A minibinder against a pesticin C-terminal domain-containing protein

The starting design is a 72-residue minibinder that lays its strands and loops across a pesticin C-terminal domain-containing protein from Enterobacterales. Every structure and binding effect here is a computed best guess, with nothing measured.

Target sequence: MLEPKEGLLTFRAEGNNLAGSRYYSRKLHWPGVASKCNTYGSGVTFGRGYDMKHRSAGEIIADLTFAGIPLDEAKKIAGGAHKSHCAASEFVKNNKGSTIELTEHQQLRLFEKVYARYVKDSIRFYNKYKKQDSVSWDKIPPALKEVFVDMKYQGAMSREMVPVFGRNNKDYVIKLIRNNPDIMLHESARCRIPYIQRYVK

Starting binder: MEYMLIPKFKDEDGNYIPSYYDENGKERAAYFTPEQFKKIDFEKGLFKISDFPKENFKDPDLKKLKNLERLR

Predicted structure:
Amino acid sequence: MLEPKEGLLTFRAEGNNLAGSRYYSRKLHWPGVASKCNTYGSGVTFGRGYDMKHRSAGEIIADLTFAGIPLDEAKKIAGGAHKSHCAASEFVKNNKGSTIELTEHQQLRLFEKVYARYVKDSIRFYNKYKKQDSVSWDKIPPALKEVFVDMKYQGAMSREMVPVFGRNNKDYVIKLIRNNPDIMLHESARCRIPYIQRYVK
Amino acid sequence: MEYMLIPKFKDEDGNYIPSYYDENGKERAAYFTPEQFKKIDFEKGLFKISDFPKENFKDPDLKKLKNLERLR
Repeated sequence: MLEPKEGLLTFRAEGNNLAGSRYYSRKLHWPGVASKCNTYGSGVTFGRGYDMKHRSAGEIIADLTFAGIPLDEAKKIAGGAHKSHCAASEFVKNNKGSTIELTEHQQLRLFEKVYARYVKDSIRFYNKYKKQDSVSWDKIPPALKEVFVDMKYQGAMSREMVPVFGRNNKDYVIKLIRNNPDIMLHESARCRIPYIQRYVK
Repeated sequence: MEYMLIPKFKDEDGNYIPSYYDENGKERAAYFTPEQFKKIDFEKGLFKISDFPKENFKDPDLKKLKNLERLR
């Protein structure tokens, strides 16, 4: 299996390589329900949570060509820029059959490029909201960094959670997850607690 | 051999479809009833396929499962 060098937690949680579902991540997809499309704010999605809702066509073309997608194919996919709700659902319906399937290598390259952006944003966010007695980011174990970044990737991280990570103690992060209903709602699909327990000493 | 089971879908009957990566690195699906799924301690993180009936690991044909809900 092709695995990312970092962010396995996020990679395994976002999408899948299970052919036959409409959520198959190596084809263009939209993670909502078409009959209720006005209630789902997700954008046109490709790979491991590459959501185009807040991305320009230029950014999408650059990211996809970096991943090894031919320019003409990247331009077609970039038509998904800024779409959400029913517009995103319709774009996928009209274009899924005529757009490429990512190879596993292309999916991985796309993920690693995007994940690196979230790591940089996570470091910025951590440094902005950590307390004076919080450890430096570099002192946080890799698996706890990955949980922090996964929460940023998902859009679940708030400034009030930063000092909890700043204590550099896995038990406080596990308690944060268990005691926050919005985070715990997603825990079965994200599997953050067992990741912490297995990979943090 | 031990595997991570990562919940991916729920079907219209409430059955759960987790995924795992087999010994060759290929992503496979399993299929669990709600009762079977409740008994899984996901905080354990790793499972043996032999911990469950073989029937749960017959990679379901996802095209035949209607109204899959994505777990997120």

On the binder's first strand, Ile6 rests against target Arg12 and Cys191, while Lys8 hydrogen-bonds to the target backbone at Arg12 and Gly15. Ser19, Glu27 and Ala29, from the next two strands, gather around target Leu18, and Glu27 also forms a salt bridge with target Arg48. Binder loops reach the target's Gly20 to Tyr23 stretch and its helical Arg198. Each mutant is made from, and compared with, the best design so far, called the parent.

The first mutant is Tyr21Phe/Asn24Lys. Tyr21, on the second strand, lies against target Met1, which the loop residue Asn24 only grazes. The pair is predicted to bind better and becomes the parent. Phe21 now sits against target Phe11 and Arg12, Lys24 has no persistent contact, and binder Lys8 gains a hydrogen bond to the backbone of target Ala13. Losing the hydroxyl may let the ring settle on a less polar surface, though neither mutation is tested alone.

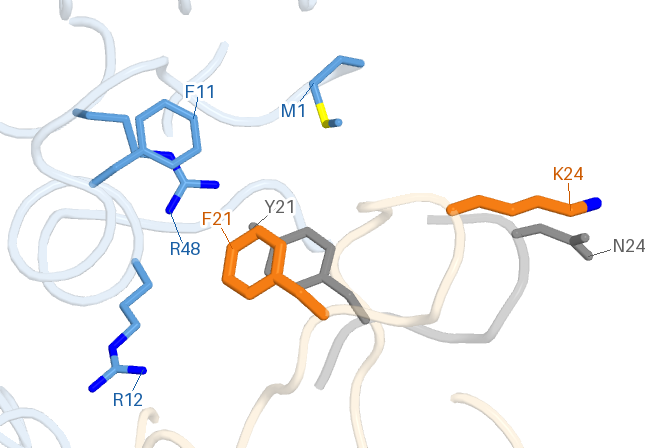
Tyr21Phe/Asn24Lys near target Met1, Phe11, Arg12 and Arg48, with old side chains gray, new ones orange and target residues blue. The close-ups each come from a single predicted structure, whose polar contacts are dashed; the text follows the consensus of the predictions, so the two can differ.

In Ala29Gly/Leu65Ile, the third-strand alanine starts against target Leu18, while the loop leucine has no lasting partner on the target. Built into the parent, the mutations tighten predicted binding, and both are kept. Gly29 only skims Leu18, but binder Lys63 gains a main-chain hydrogen bond with target Gly20. Removing the methyl could let that target loop seat differently, although Ile65 may also contribute.

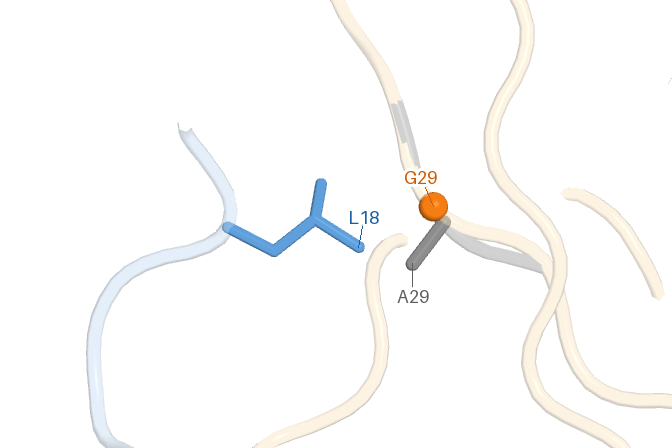
Ala29Gly beside target Leu18.

Phe42Gly/Glu69Arg changes a helix residue that brushes target Pro194 and a loop residue with no regular target contact. Modelled binding worsens sharply, so the parent stays. Gly42 remains at the fringe of Pro194 and Arg69 finds no partner, leaving the loss unexplained by the contacts.

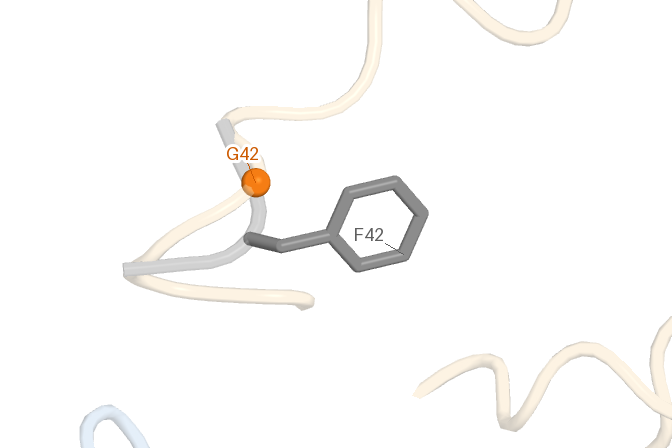
Phe42Gly, with no target residue near enough to be drawn.

Next is Pro18Ala/Lys26Tyr. Binder Pro18, on the second strand, grazes target Leu18, and Lys26, on the third, makes a salt bridge with target Glu104. The calculations indicate that this pair favors complex formation, and it is carried forward. Ala18 is as peripheral as the proline, whereas Tyr26 lies against target Leu2 and Glu104, and the backbone of binder Lys24 now hydrogen-bonds to that of Leu2. A broad ring plausibly holds the target's N-terminus better than a flexible lysine does, though replacing a strand proline could help too.

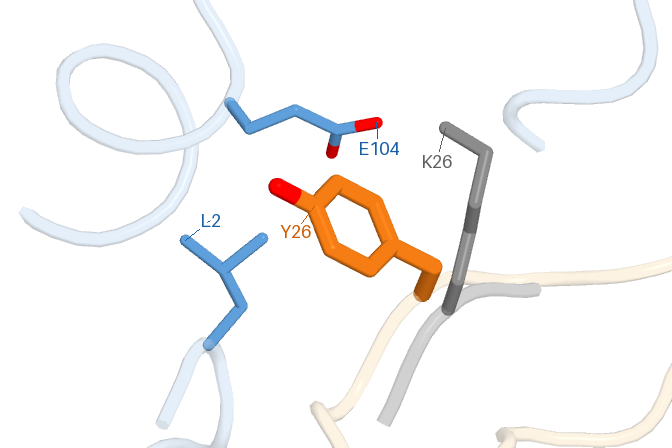
Lys26Tyr with target Leu2 and Glu104.

Lys24Asn/Lys63Ser alters two loop lysines, the first bonded through its backbone to target Leu2 and the second resting on target Gly20. Against the parent, the predicted outcome is a wash, and neither mutation is kept. Asn24 only brushes target Met1 and Leu2, while Ser63 stays on Gly20 and makes a main-chain hydrogen bond to it. The bond gained may offset the bond lost.

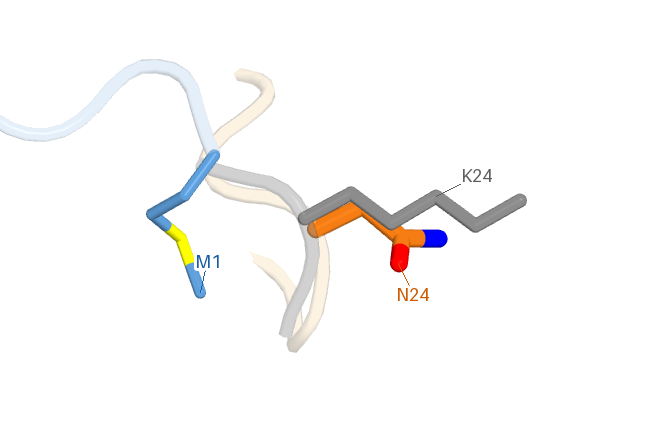
Lys24Asn beside target Met1.

Lys24Leu/Lys44Glu revisits the residue bonded to target Leu2, along with a loop lysine at the edge of target Pro194 and Gln197. Binding drops steeply, per the model, and the mutant is set aside. It cannot be placed reliably on the target, so there are no new contacts to read. Either a greasy side chain at 24 or the charge reversal at 44 could be responsible.

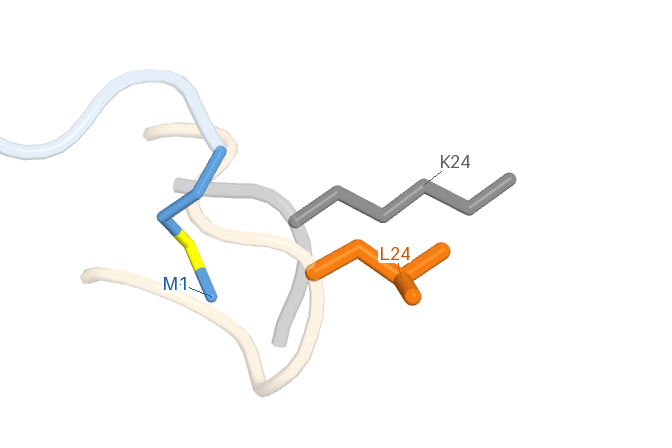
Lys24Leu laid onto the parent's pose, near target Met1.

Lys8Leu/Lys54Pro replaces the lysine that hydrogen-bonds to the target backbone at Arg12, Ala13 and Gly15, plus a loop lysine with no stable target contact. This mutant is expected to bind far worse and is dropped. Its position on the target is uncertain. A leucine side chain cannot donate hydrogen bonds to backbone carbonyls, which is a likely cause, but the proline might also distort its loop.

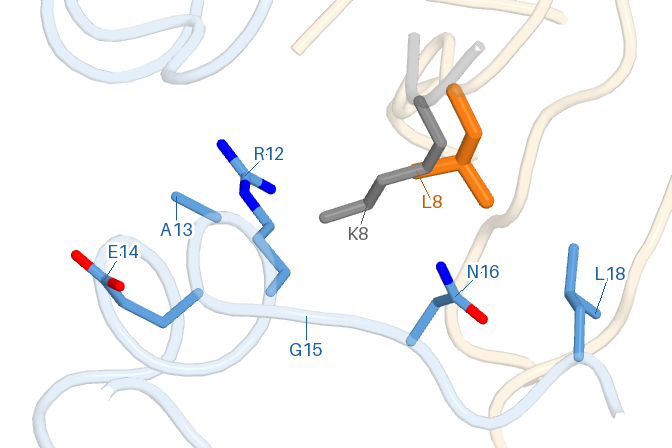
Lys8Leu with target Arg12 through Asn16 and Leu18.

Lys44Thr/Leu68Phe involves two marginal loop contacts, Lys44 with target Pro194 and Gln197, and Leu68 with target Ser21 and Tyr23. Introduced into the parent, the pair leaves computed binding about the same and is not retained. Thr44 still grazes Pro194, and Phe68 makes a backbone hydrogen bond to target Arg22, while binder Leu46 comes away from target Arg198. These rim positions seem to tolerate the changes without net benefit.

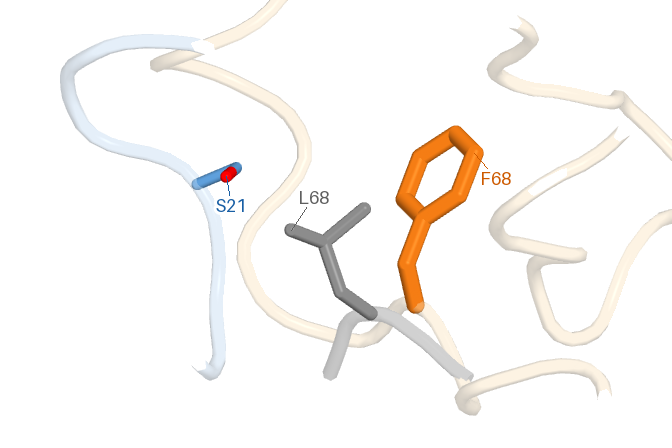
Leu68Phe next to target Ser21.

In Pro7His/Lys24Val, the first-strand proline starts against target Ser188, and the lysine has its backbone bond to target Leu2. Predicted binding worsens greatly, and the parent stands. No dependable arrangement of the complex emerges. Histidine might crowd the site or displace the neighboring binder Lys8, but this is also another loss involving a hydrophobic residue at 24, so the blame cannot be assigned.

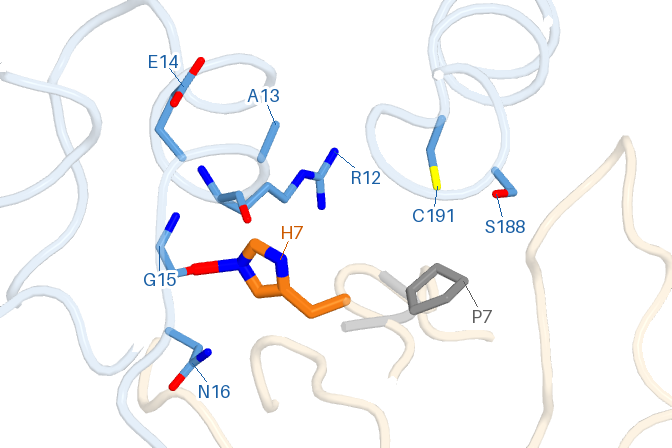
Pro7His among target Arg12 through Asn16, Ser188 and Cys191.

Phe9Gln/Leu62Phe changes a first-strand ring that contacts target Asn16 and Tyr23, and a loop leucine lying along target Leu18 to Ser21. The calculations indicate that it strongly disfavors complex formation, so it is discarded. Gln9 keeps Tyr23 but loses Asn16, and Phe62 loses target Ala19. Binder Lys24 also gives up its bond to target Leu2, and binder Lys63 its packing against target Gly20. A polar replacement for the ring, a bulkier one for the leucine, or both probably upset the fit along this loop.

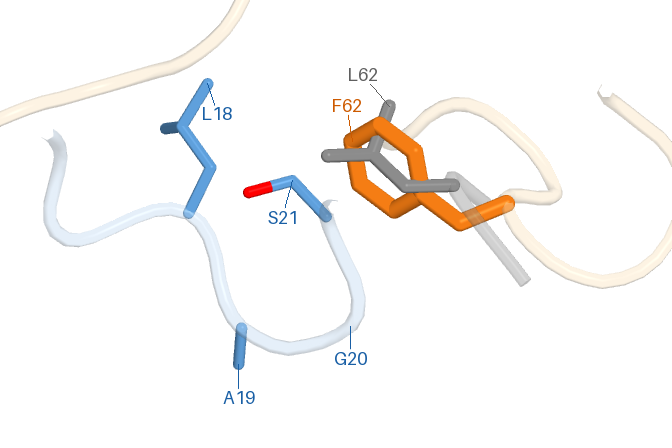
Leu62Phe along target Leu18, Ala19, Gly20 and Ser21.

Phe42Gly now comes alone, in a parent where this helix residue has no consistent target contact. Relative to that parent, the predicted outcome is a gain, and the mutation is kept. Gly42 has no steady partner either, though binder Glu27 gains packing against target Asn17 and binder Leu62 loses target Ala19. The benefit is presumably indirect, and the contacts do not explain it. It casts suspicion on Glu69Arg in the earlier pairing, with the caveat that the parent has changed since.

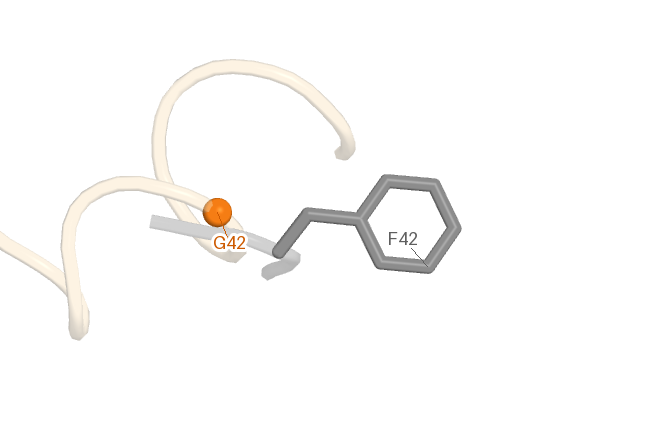
Phe42Gly, with no target residue within drawing distance.

Ile17Lys/Leu46Arg puts positive charges on a second-strand residue that skims target Leu18 and a loop residue that leans on target Arg198. In the model, binding falls a long way, and the parent is unchanged. The mutant has no trustworthy placement. Leucine can lie along an arginine's aliphatic stem, whereas another arginine might be repelled, although Lys17 could also be at fault.

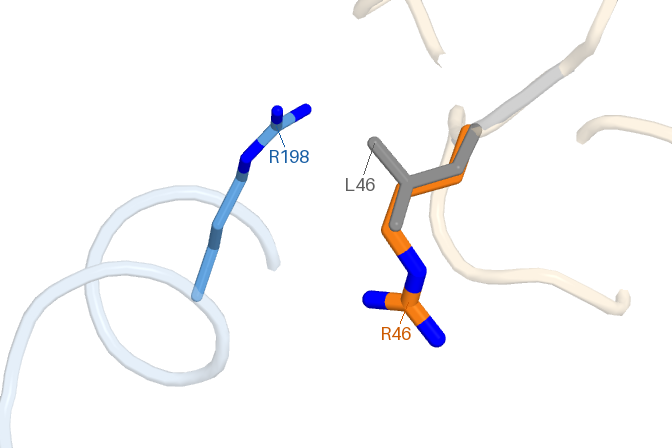
Leu46Arg superimposed on the parent's pose, beside target Arg198.

Lys8Arg/Ser19Leu returns to the lysine bonded to the backbone of target Arg12, Ala13 and Gly15, and also changes the second-strand serine against target Leu18. The pair is predicted to bind much worse and is left behind. Again the bound geometry is unresolved. Arginine keeps the charge, but its broad guanidinium may not fit where lysine's compact amine does, particularly with target Arg48 close by. The new leucine could equally crowd target Leu18.

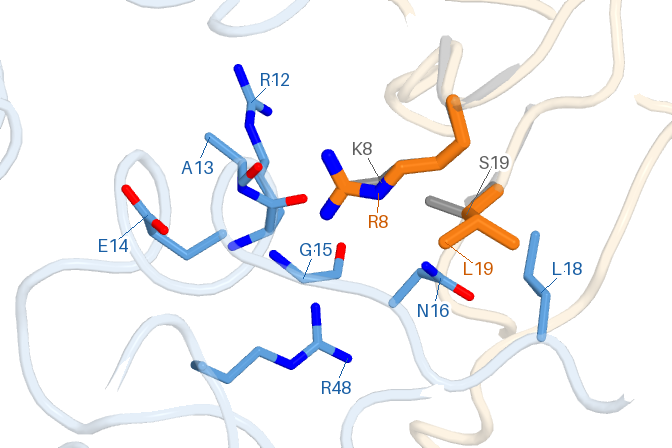
Lys8Arg/Ser19Leu laid onto the parent's pose, with target Arg12 through Asn16, Leu18 and Arg48.

Tyr26Val/Gly29Ala changes the third strand, where the tyrosine covers target Leu2 and Glu104 and the glycine just reaches target Leu18. Placed in the parent, these mutations greatly loosen modelled binding and are not adopted. Val26 makes no lasting contact, binder Lys24 loses its bond to Leu2, and Ala29 presses on Leu18 again. Valine is probably too short to stand in for the ring, and the restored methyl may add to the cost.

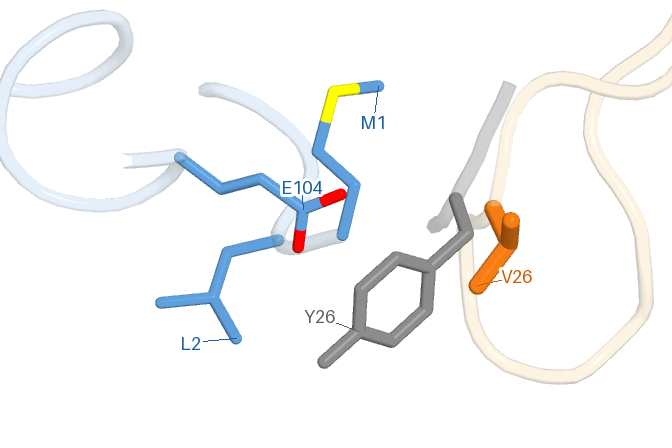
Tyr26Val with target Met1, Leu2 and Glu104.

Met4Phe/Lys58Thr swaps a loop methionine lying against target Arg12 and Pro194, and a loop lysine without a settled target contact. Computed binding worsens markedly, so the parent remains. Phe4 keeps both partners and adds target Cys191, but binder Lys8 loses its bond to target Ala13, and binder Phe9 trades target Asn16 for Ser21. The rigid ring may nudge the first strand out of position, though an effect of Thr58 cannot be excluded.

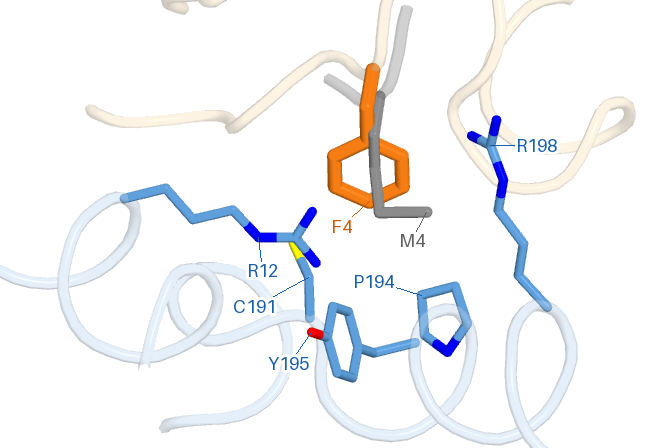
Met4Phe among target Arg12, Cys191, Pro194, Tyr195 and Arg198.

The best design overall carries Pro18Ala/Tyr21Phe/Asn24Lys/Lys26Tyr/Ala29Gly/Phe42Gly/Leu65Ile. It is predicted to bind far better than the starting design, and its interface is modelled with confidence.

Final binder: MEYMLIPKFKDEDGNYIASYFDEKGYERGAYFTPEQFKKIDGEKGLFKISDFPKENFKDPDLKKIKNLERLR

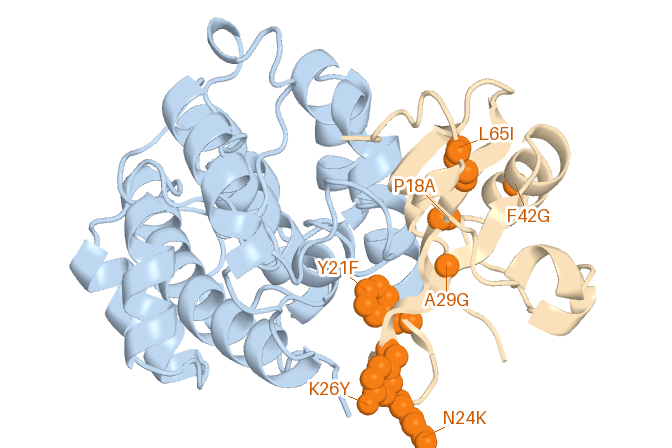
The final complex, with the target pale blue, the binder pale orange and side chains that differ from the start as orange spheres.

The predictions favor a binder that fits closely along the target from Phe11 to Tyr23. Its polar anchors appear to be Lys8, donating hydrogen bonds to the target backbone, and Glu27, paired with target Arg48. Around them the favored design has aromatic rings: Phe9 against target Asn16 and Tyr23, Phe21 against target Phe11 and Arg12, and Tyr26 against target Leu2 and Glu104. It keeps small residues at 19 and 29 beside target Leu18, and nonaromatic hydrophobic side chains at 4, 6, 46 and 62. Glycine at 42 is the only change shown to help predicted binding by itself.

The predictions argue against replacing Lys8 or Pro7, removing the rings at 9 or 26, adding bulk at 4, 19 or 62, making 24 hydrophobic or 44 acidic, and placing positive charge at 17, 46 or 69. Each of those warnings comes from a double mutant, so each is provisional for the individual binder position.